Mutations in a minibinder against ribosomal protein uS8c

The target is small ribosomal subunit protein uS8c from Poaceae.

Target sequence: MGRRILNDALRTMVNADRRGKATALLQPISGVMVSFLNIMKHRGYIKSFEVIDPNRVGRINVELHGRIKDCKALTYRQDLRAKEIEQYRIRMLPTRQWGYVVITTPNGVLDHEEAIRQNVGGQVLGYFH

Starting minibinder sequence: MSFEELKREYIRLYREVRRRARGSPLYIRILVYIMQGLYAASEEEAREYIRLARRLLEEARAQ

All structures and binding effects described here are computed rather than measured, and they may be mistaken.

1. K7W, in the binder's first helix, decreases predicted affinity. Lys7 forms a salt bridge with target Glu114, although it also lies near the like-charged target Arg117. With tryptophan there, the binder cannot be placed reliably on the target. Losing the charge pair or adding a bulky ring could be responsible, and the starting sequence remains the working design.

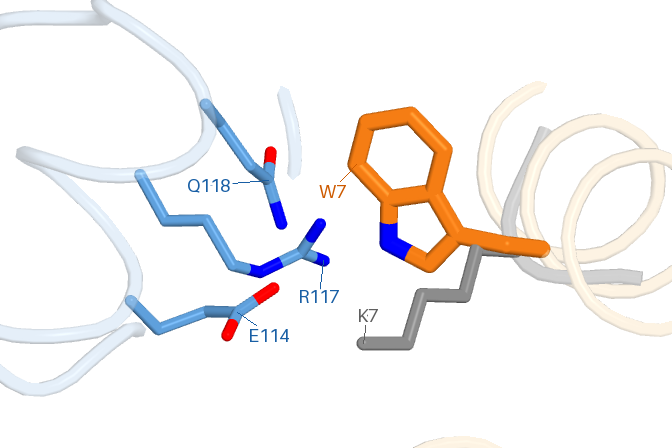
K7W beside target Glu114, Arg117 and Gln118, with the old side chain in gray, the new one in orange and target residues in blue. The close-ups each come from a single predicted structure, whose polar contacts are dashed; the text follows the consensus of the predictions, so the two can differ.

2. L31E, in the second helix, is disfavored by the calculation. Leu31 rests against target Gly31, whereas the mutant has no well-defined binding mode. Glycine leaves its backbone open to close packing, and a carboxylate probably pays too much to shed its water there.

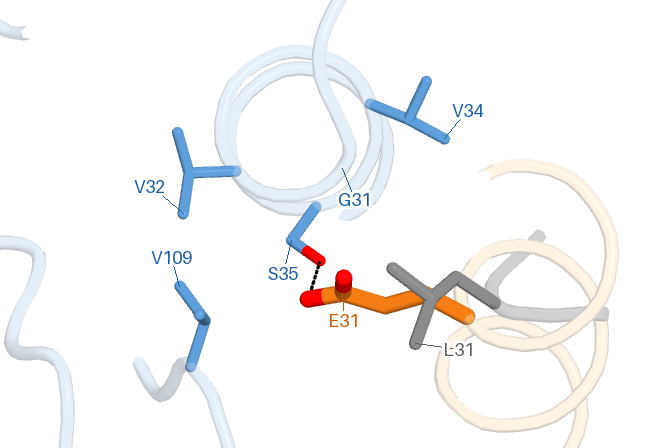
L31E with target Gly31, Val34 and Ser35.

3. The Y39L mutant, also altered in the second helix, is predicted to bind more weakly. Tyr39 lies against target Ile39 and His42 and hydrogen bonds to both the backbone and side chain of target Asp111. The mutant's placement is uncertain, but leucine lacks both ring and hydroxyl, so hydrophobic character alone seems insufficient here.

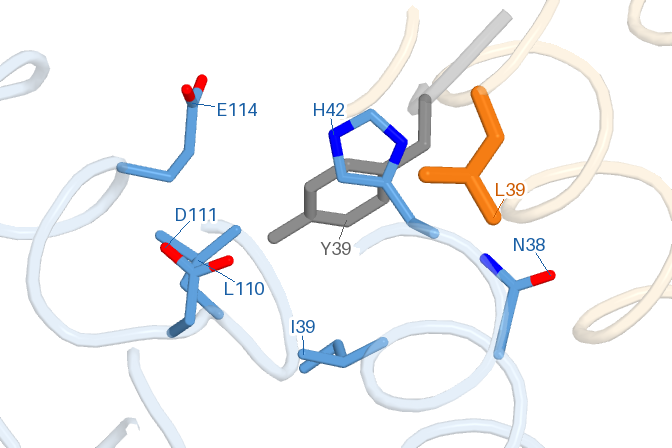
Y39L laid onto the working design's pose, near target Ile39, His42 and Asp111.

4. Together, L31M and V32A underperform in silico. Binder Leu31 and Val32 cover target Gly31 and Val34, respectively, and no dependable complex emerges once they are replaced. A more flexible chain beside a shorter one may fit this patch loosely, though the two effects cannot be separated.

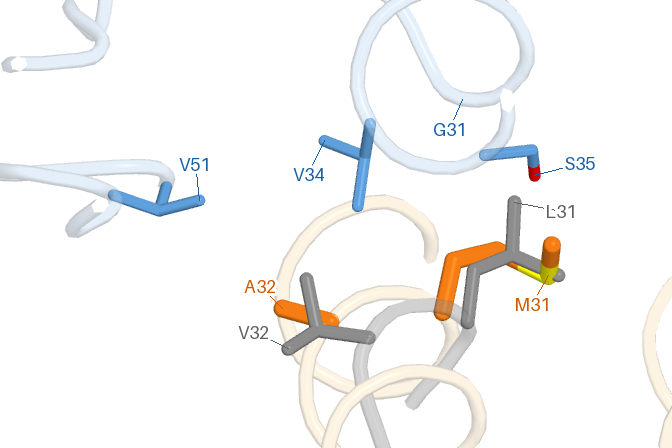
L31M and V32A with target Gly31, Val34 and Val51.

5. With V32I and Q36D in the second helix, predicted affinity increases. Ile32 keeps valine's contact with target Val34 and also reaches target Phe49. Where Gln36 only grazes target Asn38 and Lys41, Asp36 forms a salt bridge with that lysine and hydrogen bonds to target Asn38 and His42. Nearby, binder Met35 gains contact with target Ile39, and binder Leu38 with target Glu114. Fuller packing and a complementary charge may both contribute, and both mutations enter the working design.

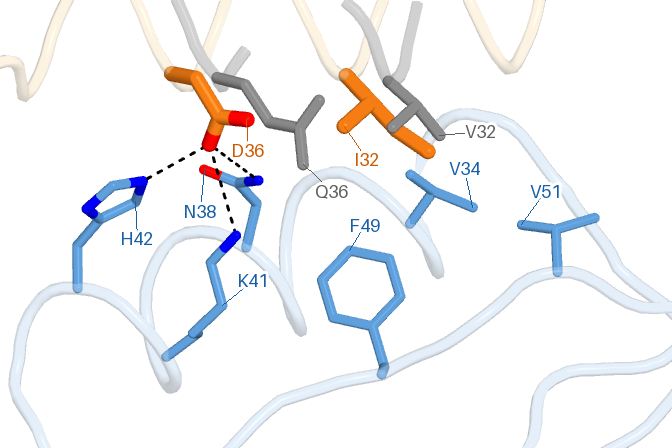
V32I and Q36D with target Val34, Asn38, Lys41, His42 and Phe49.

6. The predicted effect of I32F with M35E is strongly negative. In the working design, Ile32 meets target Val34 and Phe49, while Met35 lies along target Asn38 and Ile39. The mutant finds no convincing orientation. Crowding by the ring and burial of the new charge are both plausible causes.

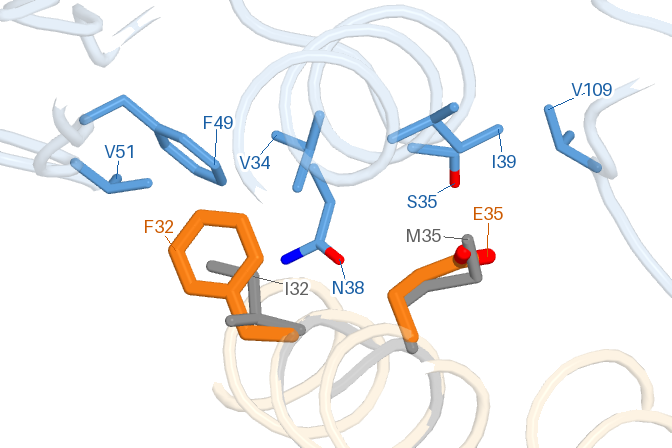
I32F and M35E superimposed on the working design's pose, with target Val34, Asn38, Ile39 and Phe49.

7. Combining I32M with D36A lowers predicted affinity. Met32 still touches target Val34 but exchanges target Phe49 for Val51. Ala36 merely brushes target Asn38, giving up aspartate's salt bridge and hydrogen bonds, and binder Leu38 loses contact with target Glu114. The missing polar network is a likely cost, although the altered packing may matter too.

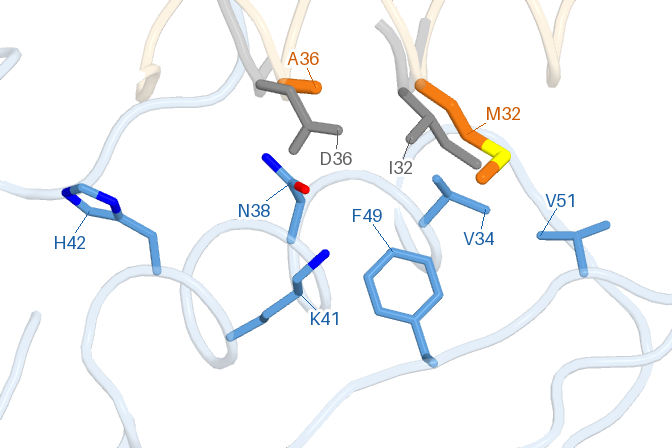
I32M and D36A among target Val34, Asn38, Lys41, Phe49 and Val51.

8. I32Y on its own is strongly disfavored by the calculation. Isoleucine's fit against target Val34 and Phe49 gives way to a complex too uncertain to interpret. This single mutation suggests that the site suits a medium-sized aliphatic group much better than a large ring bearing a hydroxyl.

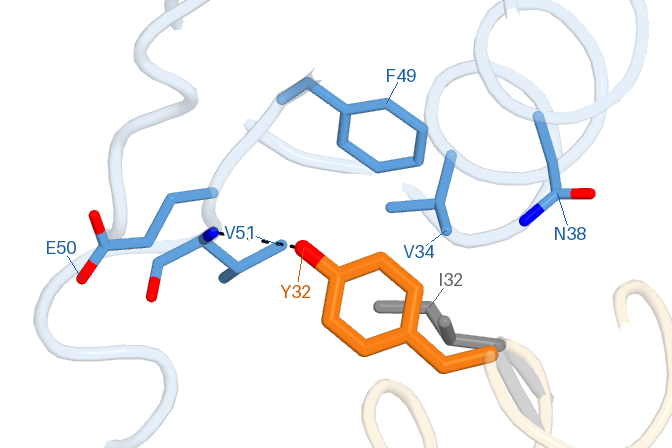
I32Y with target Val34, Phe49 and Val51.

9. The mutant carrying K7M and M35E is predicted to bind far more weakly. In the working design, Lys7 sits near target Arg117 without a steady salt bridge, and Met35 contacts target Asn38 and Ile39. The new contacts cannot be assigned with confidence. Glu35 has now appeared in two sharp declines, which hints that charge is unwelcome there, but each time another mutation accompanies it.

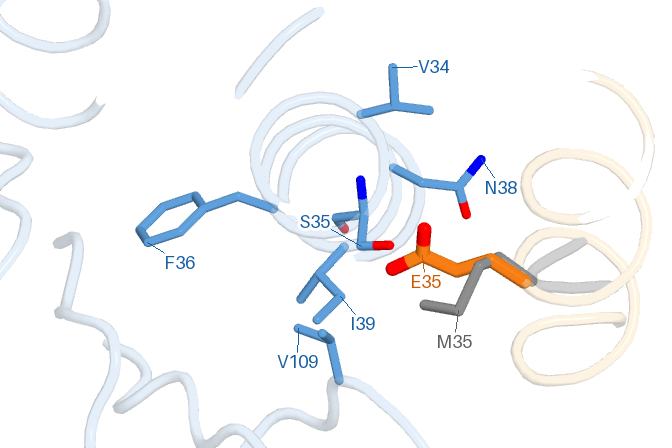
M35E laid onto the working design's pose, beside target Ser35, Asn38 and Ile39.

10. I28M with I32H underperforms in silico by a wide margin. These second-helix isoleucines cover a nonpolar patch, Ile28 touching target Ile29 and Val34, and Ile32 touching target Val34 and Phe49. The mutant's position on the target is unresolved. A polar ring at binder position 32 may fit poorly, as tyrosine seems to, but Met28 could share the responsibility.

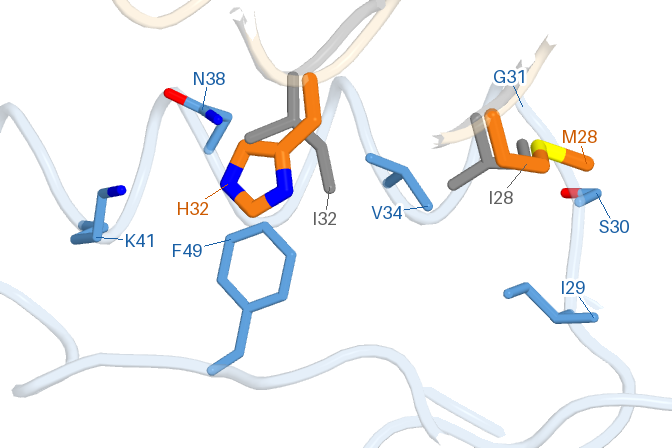
I28M and I32H with target Ile29, Val34 and Phe49.

11. For K7N and Y14Q, both in the first helix, the predicted effect is negative. Asn7 removes the positive charge near target Arg117 and hydrogen bonds to target Gln118. Gln14 bonds to the backbone of target Asn107, replacing tyrosine's packing against target Asn107 and Gly108. Elsewhere, binder Arg15 and Asp36 lose their hydrogen bonds to target Asn107 and His42, respectively, and binder Leu38 parts from target Glu114. The new bonds apparently do not repay these losses.

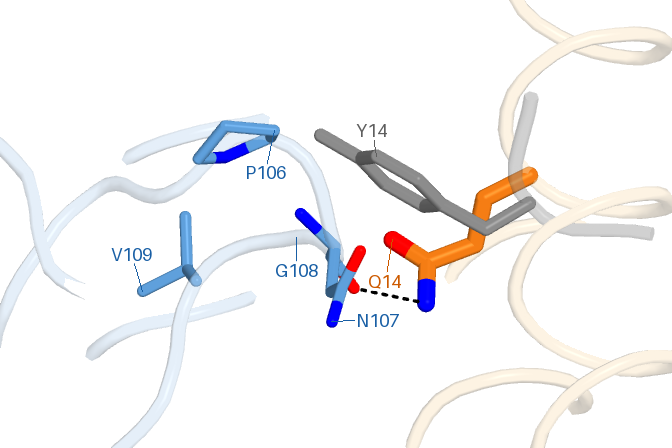
Y14Q beside target Pro106, Asn107, Gly108 and Val109.

12. I11N, in the first helix, leaves predicted affinity essentially unchanged. Like isoleucine, Asn11 rests against target Asn107, and it adds a hydrogen bond to target Gln118. Target His42 gains a bond with the backbone of binder Tyr39 but loses one with binder Asp36. The changes seem to cancel, and the working design keeps Ile11.

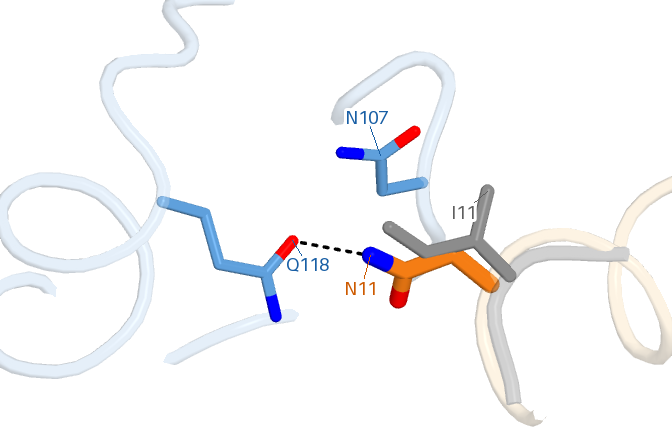
I11N with target Asn107 and Gln118.

13. The R15K and R29Y double mutant is predicted to bind more tightly. In the first helix, Arg15 hydrogen bonds to target Asn107 and the backbone of target Pro106, both of which Lys15 only skims. In the second, Arg29 has no lasting partner, whereas Tyr29 lies against target Val51 and Pro54. The added nonpolar contact may outweigh the lost bonds, though neither mutation is tested alone. Both are carried forward.

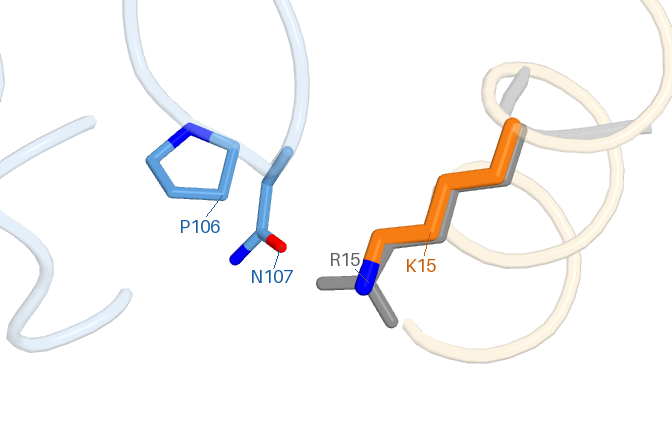
R15K beside target Pro106 and Asn107.

14. Predicted affinity decreases when Y14Q is paired with L38G. Gln14 makes only glancing contact with target Asn107, Gly108 and Val109 in place of tyrosine's packing, and Gly38 gives up leucine's contact with target Glu114. A salt bridge from binder Lys7 to that glutamate, present again in the working design, also disappears. Binder Tyr39 loses its contact with target Ile39 and its bond to the backbone of target Asp111. Glycine may loosen the second helix, and the missing ring at position 14 may add to the cost.

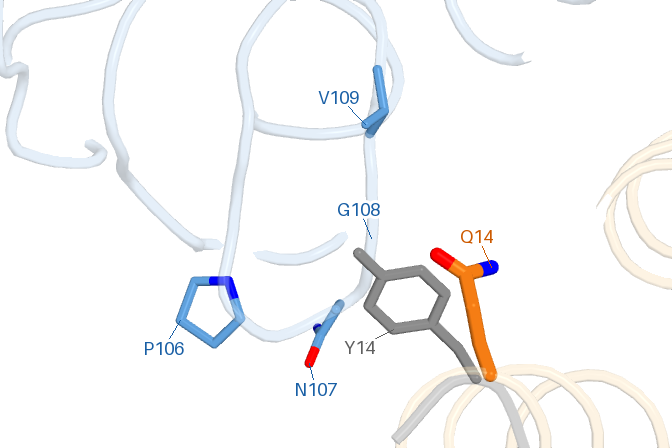
Y14Q with target Asn107, Gly108 and Val109.

15. M35L outperforms the working design in silico. Leu35 retains methionine's contacts with target Asn38 and Ile39 and adds target Ser35, while the backbone of binder Ile32 gains a hydrogen bond to target Asn38. Branched and less flexible, leucine probably seats more snugly against this target helix. The mutation is kept.

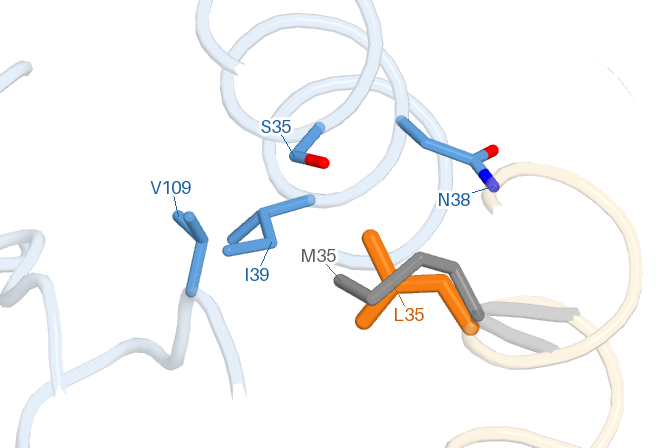
M35L with target Ser35, Asn38 and Ile39.

16. V17A, in the first helix, is favored by the calculation. Neither valine nor alanine makes steady contact with the target, so the contacts do not explain the result. Alanine's greater helix propensity could help indirectly. Ala17 joins the working design.

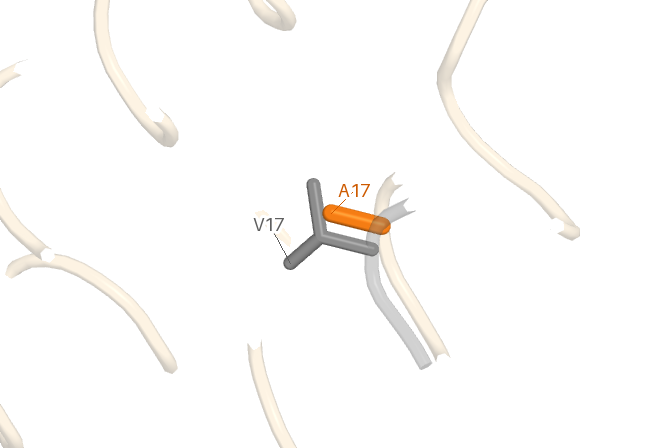
V17A, with no target residue close enough to be drawn.

17. I32V and D36Q, which restore two starting residues, sharply decrease predicted affinity. Val32 only grazes target Val34 and Val51, losing the contact with target Phe49 and the backbone bond to target Asn38. Gln36 keeps none of aspartate's polar links. Binder Tyr29 also leaves target Val51, and binder Leu35 and Tyr39 both leave target Ile39. As a pair, Ile32 and Asp36 appear to seat much of the second helix.

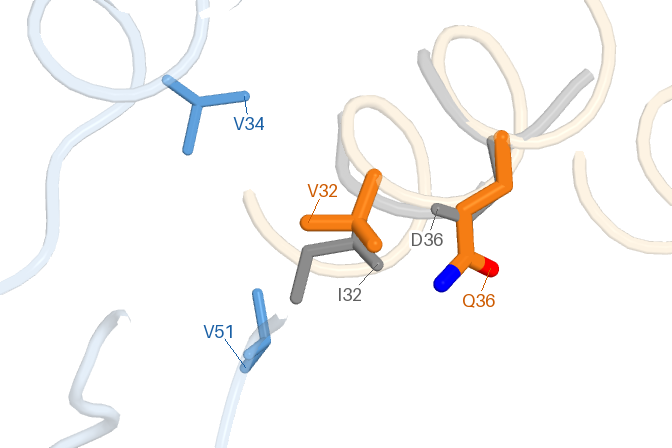
I32V and D36Q near target Val34 and Val51, with the working design laid onto the mutant's pose.

18. Y39N has a strongly negative predicted effect. Tyr39 fits against target Ile39, His42 and Asp111 and bonds to that aspartate's backbone and side chain, while the mutant yields no trustworthy arrangement. Neither nonpolar leucine nor polar asparagine substitutes for tyrosine, suggesting that the site calls for a broad ring and a far-reaching hydroxyl together.

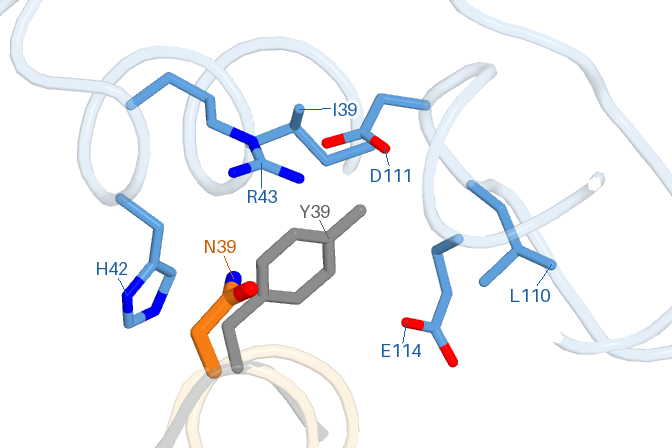
Y39N superimposed on the working design's pose, with target Ile39, His42 and Asp111.

The best design overall is mutant 16, which carries R15K, V17A, R29Y, V32I, M35L and Q36D. Its interface is modelled with confidence, and it is predicted to bind far more tightly than the starting design.

Final sequence: MSFEELKREYIRLYKEARRRARGSPLYIYILIYILDGLYAASEEEAREYIRLARRLLEEARAQ

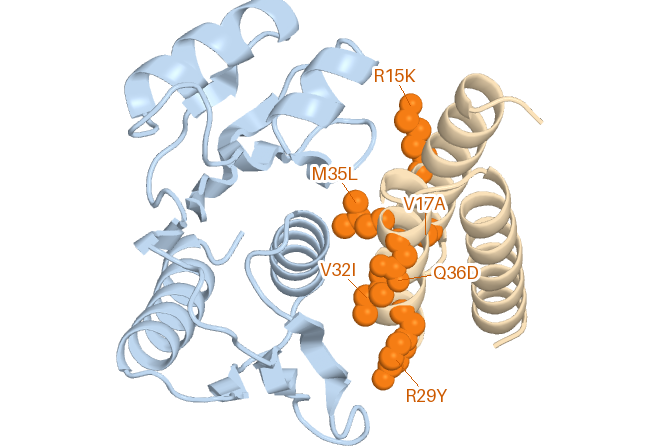
The whole final complex, with the target in pale blue, the binder in pale orange and side chains that differ from the start as orange spheres.

The predictions favor a binder whose second helix presents an aliphatic face: Ile28 against target Ile29, Ser30 and Val34, Leu31 over target Gly31, Ile32 against target Val34 and Phe49, and Leu35 along target Ser35, Asn38 and Ile39. Polar recognition comes from binder Asp36, which engages target Asn38, Lys41 and His42, and from binder Tyr39, which combines ring packing with hydrogen bonds to target Asp111.

Around this core, the favored design sets Tyr29 against target Val51, Leu38 against target Glu114, and Tyr14 against target Asn107 and Gly108, although the evidence for each comes from paired mutations. In the binder's first helix, the calculation prefers alanine to valine at position 17 and accepts isoleucine or asparagine at 11. It argues against tryptophan at binder position 7, glutamate at 31 and probably 35, rings at 32, and leucine or asparagine at 39. A new hydrogen bond does not by itself assure a predicted gain, particularly when existing contacts are lost along with it.